# Interface substitutions in a minibinder against a FaeA-like protein

The binder covered a largely helical surface of a FaeA-like family protein from Enterobacterales. At its center, one target helix exposed aromatic and aliphatic side chains, flanked by the charged N-terminal helix on one side and a strand and loop on the other. Both the structures and the outcomes came from computational prediction, and binding was never measured.

Target sequence: MYSERKLRTLKKREILQALTELCKDLNSETPSGSTLPELEFWPKTRQIADRCDASIYVTRAILLQLEEEGKVIKSPQLYFNSLRWFIKKAHS

Starting binder: MSRKELEARTRRVVRKAYRENLSRLRRIGFGSERDMEEMVEAAAEVIESEAALERYVRDMPYF

Computed backbone of the complex, before any changes:
Amino acid sequence: MYSERKLRTLKKREILQALTELCKDLNSETPSGSTLPELEFWPKTRQIADRCDASIYVTRAILLQLEEEGKVIKSPQLYFNSLRWFIKKAHS
Amino acid sequence: MSRKELEARTRRVVRKAYRENLSRLRRIGFGSERDMEEMVEAAAEVIESEAALERYVRDMPYF
């Protein structure tokens, strides 16, 4: 029996890990709180795809899913004609 | 909405969006029918909701 939901969950986890790593250096100097780096520094879809060795088409689609789920932030505007992504911290 | 229904709508909507943005897609190195079909199949595989489909199409042609 083929399980598409489980496969998508594994891809989501892998992409979240890649984005978290790409955001790591940007977060290490920023205090926890409301401050985000300039959009110029936010990872591109291509950077995330390359780290996962994945198609940019699949990566873009999953990132949009993750943004809808509230797990990543999509830039409010394009920067150099590219979507930009940042990991979203859990707030409770 | 069933998974099969969402997949069919995704394919139709993404193809339409690709074709509507063809000139912009060509400027960034896309625009082939093969690129369109790869985008369509990736979207159909991954998109889990109508809301996600709307977001996907809204930002065409950007990556």
């Amino acid at each position: 029996m083929y399980s598409e939901r489980k496969l998508r969950t594994l891809k989501k986890r892998e992409i979240l890990q890649a984005l978290t790593e790409l955001c790591k250096d940007l977060n290490s100097e920023t205090p926890s709180g409301s401050t985000l780096p300039e959009l110029e520094f936010w990872p591109k879809t291509r950077q995330i795809a390359d780290r996962c060795d994945a198609s940019i088409y699949v990566t873009r689609a999953i990132l949009l899913q993750l943004e809808e789920e509230g797990k990543v932030i999509k830039s409010p505007q394009l920067y150099f004609n590219s979507l930009r992504w940042f990991i979203k911290k859990a707030h409770s | 909405m069933s998974r099969k229904e969402l997949e069919a709508r995704t394919r139709r909507v993404v193809r339409k969006a690709y074709r509507e943005n063809l000139s912009r897609l060509r400027r960034i190195g896309f625009g082939s029918e093969r690129d369109m079909e790869e985008m369509v199949e990736a979207a159909a595989e991954v998109i889990e909701s109508e809301a996600a489909l709307e977001r996907y199409v809204r930002d065409m042609p950007y990556f």

The 63-residue binder met this surface mainly through its second and third helices and C-terminal tail. Each candidate was compared with the working design, the best one up to that point. All substitutions were in the binder.

## Y56F/F63I

Y56F/F63I outperformed the starting design in silico and became the working design. In helix 3, F56 kept the tyrosine's packing on target A61 and L64 and its backbone hydrogen bond with R60. At the C-terminus, I63 still packed on target I56 and R60, but exchanged backbone hydrogen bonds with S82 and L83 for one with T45. Binder E48 lost its links to target K12 and Q65. The paired result could not be assigned to either substitution.

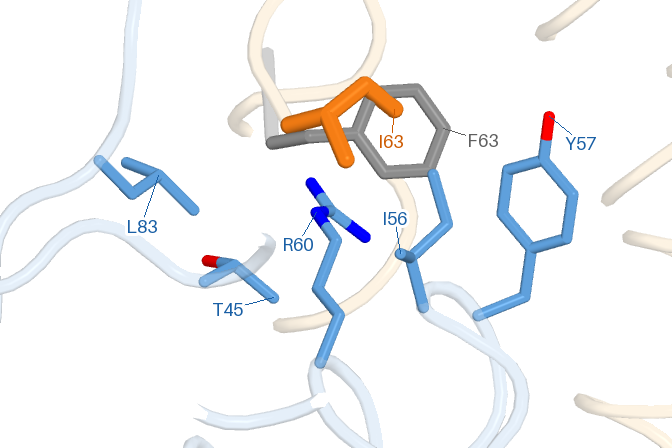
F63I beside target T45, I56, Y57, R60 and L83, with the old side chain in gray, the new in orange and the target in blue. Here and below, any dashes link polar atoms that lie close in one sampled model; the text follows the consensus of the predictions, so the two can differ.

## R3Y

R3Y was level with the working design by the score and was not kept. In helix 1, R3 had lain near the like-charged target R8, whereas tyrosine only grazed target M1. Removing that potential repulsion brought no evident benefit.

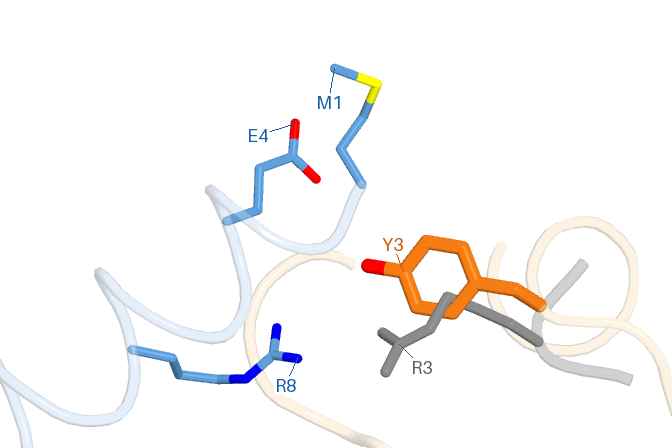
R3Y with target M1, E4 and R8.

## R3L

R3L also performed comparably in silico and was set aside. Leucine removed the same positive charge and made only marginal contact with target R5, suggesting that this peripheral position offered little to pack against.

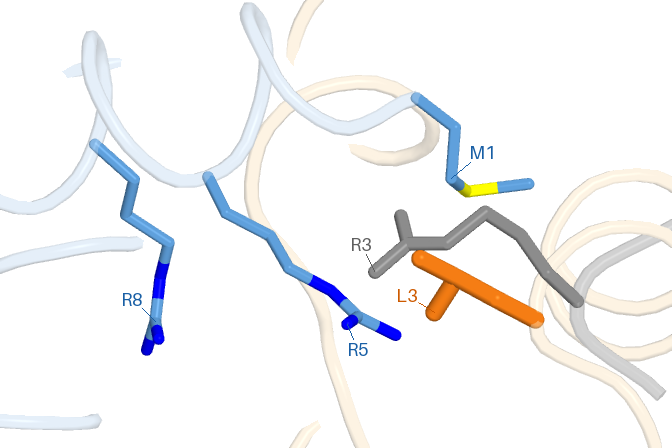
R3L with target M1, R5 and R8.

## A52E

A52E was superior by the score and was carried forward. In helix 3, alanine had made no consistent contact, but the longer, acidic glutamate formed a salt bridge with target R8, a plausible source of the gain. A backbone hydrogen bond with R8 also passed from binder E45 to V46.

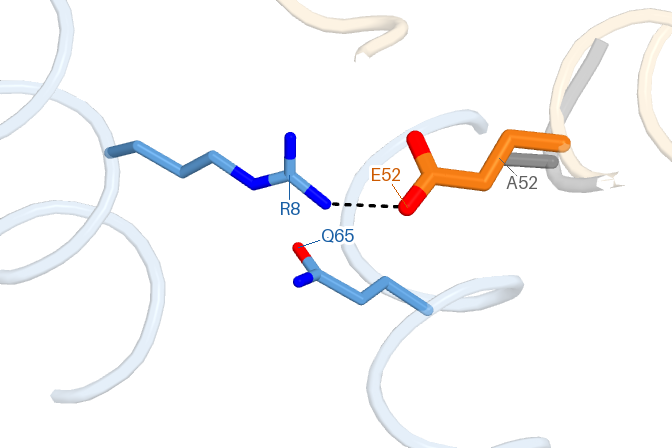
A52E with target R8 and Q65.

## D35E/A42I/E45P/F56Y

D35E/A42I/E45P/F56Y underperformed severely in silico and was discarded. The model could not place the binder reliably. Previously, D35 had hydrogen-bonded to target Y57, A42 had packed on Y57 and V58, and F56 on A61 and L64. Proline may have disrupted helix 2, or isoleucine may have crowded the interface, but the causes were not separable.

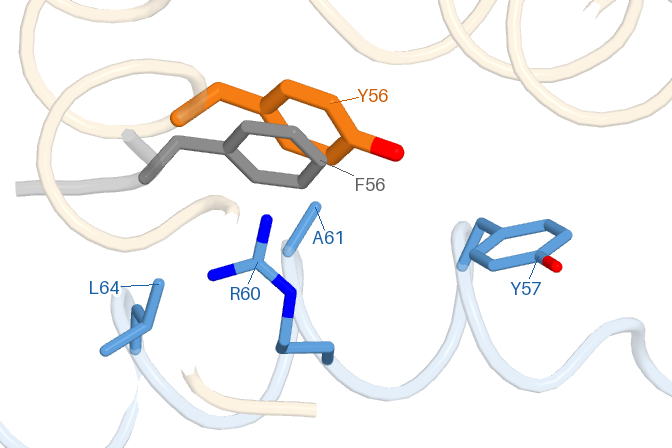
F56Y with target Y57, R60, A61 and L64.

## E45Q/V46L/D59W/I63V

By the score, E45Q/V46L/D59W/I63V was far inferior, and it was rejected. No dependable binding mode emerged. E45 had lacked a stable partner, but V46 had packed on target V58 and A61, and I63 on I56, Y57 and R60. D59 had formed a salt bridge with target K74, which tryptophan could not supply. Any of these changes could have contributed.

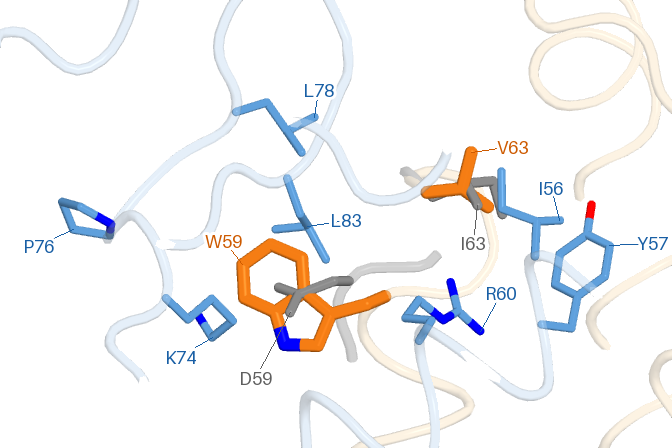
I63V and D59W with target I56, Y57, R60, K74, P76, L78 and L83.

## F56L

F56L underperformed by a wide margin in silico and was dropped. This substitution alone left the binder's placement uncertain. Leucine is hydrophobic but smaller than phenylalanine, so the surface at target A61 and L64 probably needed the broad, flat ring.

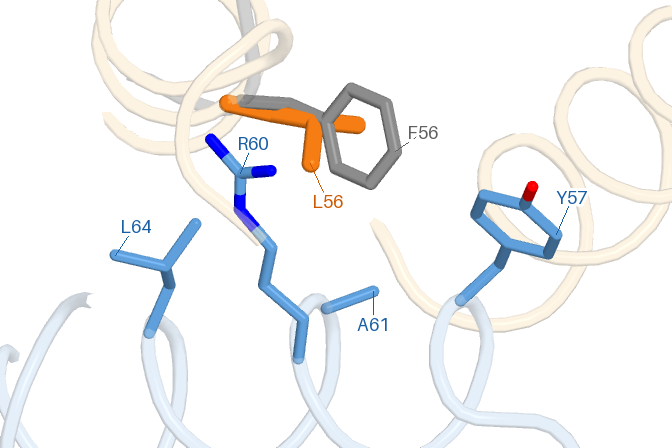
F56L with target Y57, R60, A61 and L64.

## E45W

E45W outperformed the working design in silico and replaced it. Glutamate had made no lasting contact from helix 2. Tryptophan packed on target L7, R8 and V58, hydrogen-bonded to E4 and made a backbone hydrogen bond with R8. An indole offers both a large nonpolar face and an NH donor, which apparently suited this mixed patch. Binder V46 gained contacts with target I62 and Q65, while the salt bridge between binder E52 and target R8 was lost.

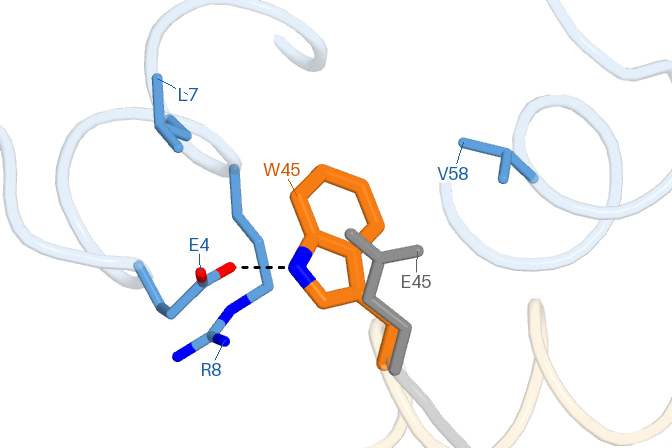
E45W with target E4, L7, R8 and V58.

## F30L

F30L left the score essentially unchanged and was not adopted here. From the loop after helix 1, phenylalanine had packed on target I56 and Y57, whereas leucine only brushed Y57. The ring therefore seemed dispensable.

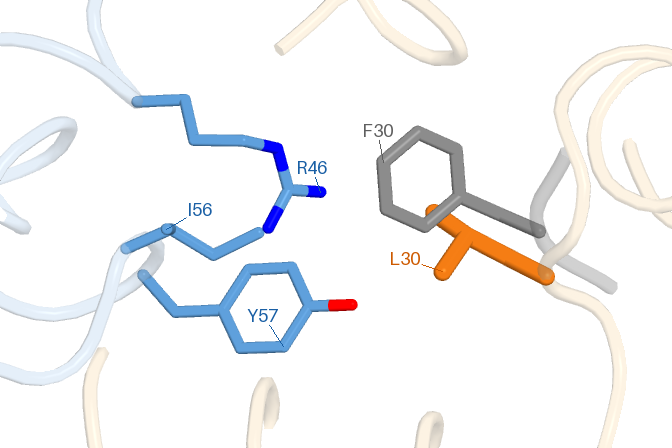
F30L with target R46, I56 and Y57.

## A42W/W45N/D59N/Y62H

A42W/W45N/D59N/Y62H was greatly inferior by the score and was not retained. Its position on the target was unresolved. It put a bulky ring where alanine had fitted against target Y57 and V58, removed the indole at 45, neutralized the partner of target K74, and made the tail residue facing L78 and L83 more polar. No single cause could be identified.

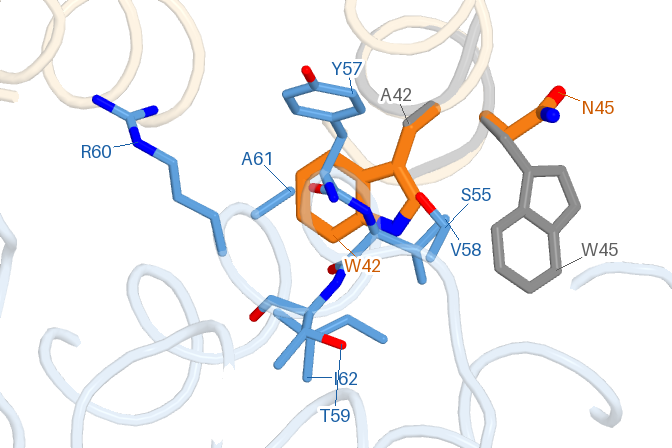
W45N and A42W, overlaid on the earlier design's pose, with target S55, Y57, V58, T59, R60, A61 and I62.

## R27E/F30L/E54L/Y62L

R27E/F30L/E54L/Y62L proved superior by the score, and all four substitutions entered the working design. Positions 27 (helix 1) and 54 (helix 3) had no regular target contact before or after. L30 again only skimmed target Y57. L62 preserved the tyrosine's packing on target L78, N81 and L83 and its backbone hydrogen bond with R60. The contacts did not explain the gain.

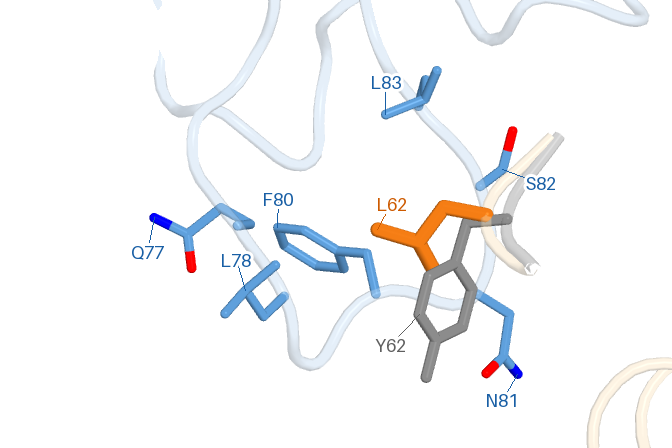
Y62L with target Q77, L78, F80, N81, S82 and L83.

## I28Y/E38G/W45Y/F56K

In silico, I28Y/E38G/W45Y/F56K underperformed heavily, and it was discarded. The binder shifted, and position 28 moved from target N81 to L78. G38 retained little of the glutamate's packing on Y57, and Y45 kept R8 and V58 but lost E4 and L7. K56 gave up A61 and L64 for a faint contact with E68, and binder D59 lost its salt bridge. Losing the ring at 56 fitted the F56L result, although the other substitutions may also have mattered.

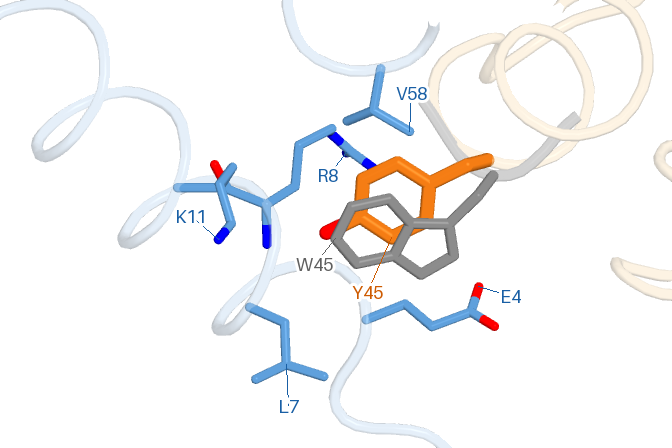
W45Y with target E4, L7, R8, K11 and V58.

## E38Q

E38Q roughly matched the working design by the score and was not kept. Glutamine packed on target Y57 from helix 2 as glutamate had, suggesting that this contact did not depend on charge.

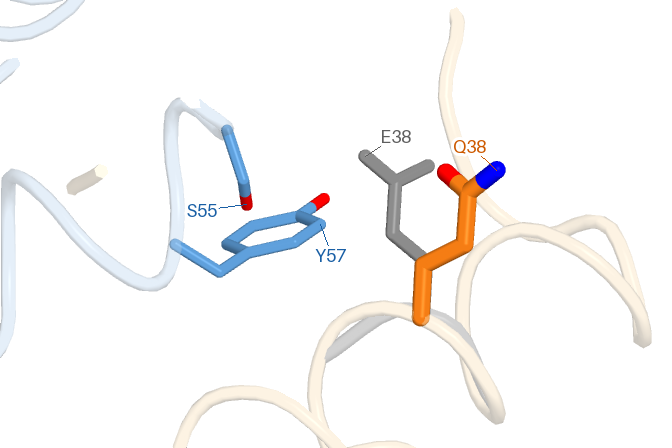
E38Q with target S55 and Y57.

## F56Y

F56Y was inferior by the score, so phenylalanine stayed. Tyrosine kept the contacts with target R60, A61 and L64, while binder L62 moved from target L78 to Q77 and binder E38 gained a hydrogen bond with S55. These changes did not clearly explain the decline, but the hydroxyl may have been unfavorable at a nonpolar site.

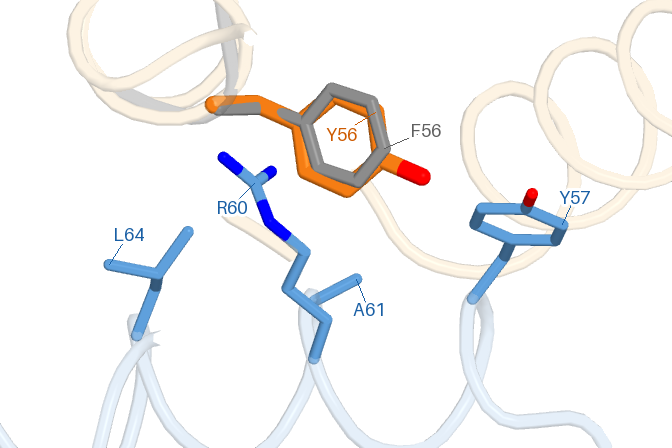
F56Y with target Y57, R60, A61 and L64.

## E48L/D59E

E48L/D59E underperformed sharply in silico and was rejected. In the loop between helices 2 and 3, L48 exchanged a salt bridge with target R8 for packing on Q65. E59 retained the aspartate's contacts with K74 and L83 and added a backbone hydrogen bond with R60. Elsewhere, binder D35 lost target Y57, W45 lost its hydrogen bond with E4, and R55 approached the like-charged K74. The missing salt bridge was a plausible cause, but was not tested alone.

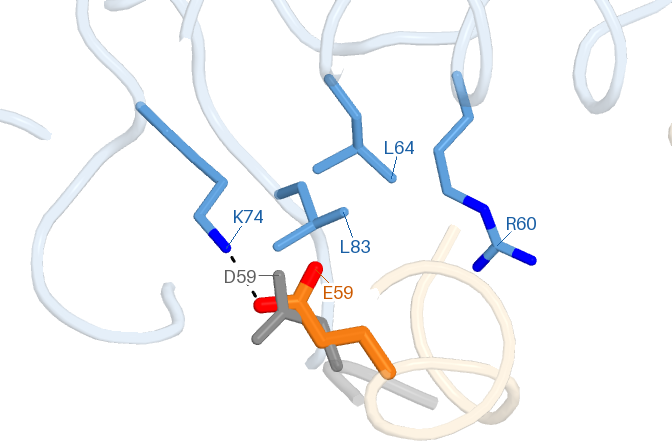
D59E with target R60, L64, K74 and L83.

## R3S

R3S made no appreciable difference in silico and was not adopted. Serine removed the charge near target R8 and found no steady partner, consistent with the tolerance of tyrosine and leucine here.

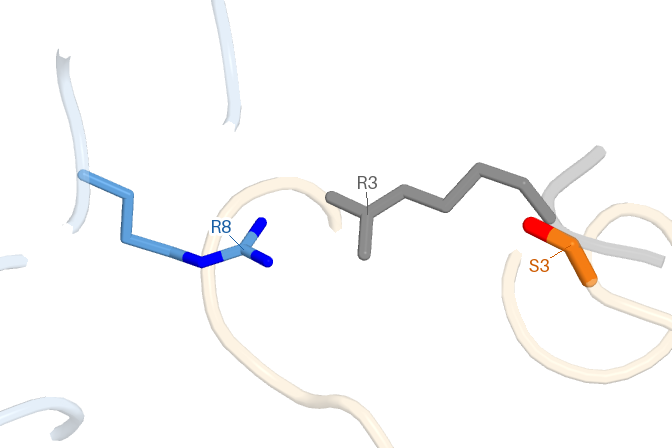
R3S with target R8.

## I63P

I63P underperformed the working design in silico and was dropped. Proline formed a backbone-to-backbone hydrogen bond with target L83, but lost the isoleucine's packing on I56 and Y57 and its backbone hydrogen bond with T45. The new bond apparently did not compensate.

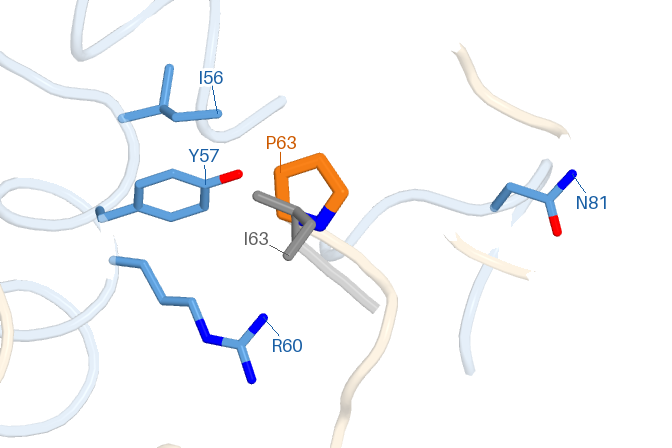
I63P with target I56, Y57, R60 and N81.

## The resulting design

The best design combined R27E/F30L/E45W/A52E/E54L/Y56F/Y62L/F63I. It was far superior to the starting design by the score, and its interface was predicted with confidence.

Final binder: MSRKELEARTRRVVRKAYRENLSRLREIGLGSERDMEEMVEAAAWVIESEAELLRFVRDMPLI

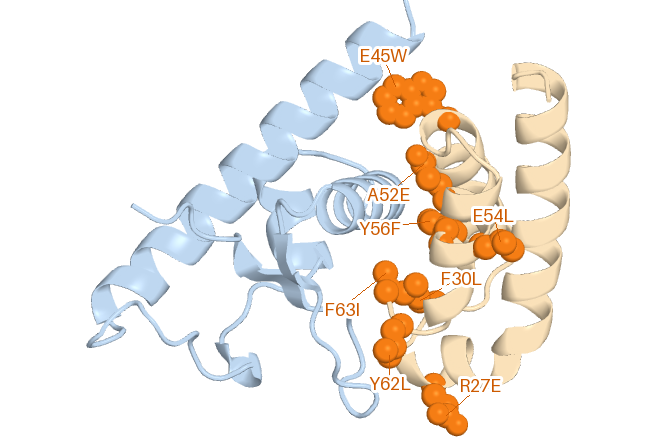
The whole final complex, with the target in pale blue, the binder in pale orange and side chains that differ from the start as orange spheres.

## What the predictions favored

The predictions favored a nonpolar core along the target's central helix. Binder position 56 needed an aromatic ring against target A61 and L64, with phenylalanine preferred to tyrosine and strongly preferred to leucine. Tryptophan at 45 extended the interface to target E4, L7 and R8, and isoleucine at 63 covered I56 and Y57. Compact A42 and V46 and the tail residue L62 completed the packing, although none was varied alone.

Acidic binder residues bordered this core: D35 at target Y57, E48 at R8 and D59 at K74, each changed only in combinations that fared much worse. Glutamate was favored over alanine at 52, where it ultimately hydrogen-bonded to target Q65. Positions 3, 30 and 38 tolerated the single substitutions tried.

The predictions argued against removing the ring at 56 or placing proline at 63. Less directly, they cautioned against bulk at 42, proline in helix 2 and loss of the flanking salt bridges.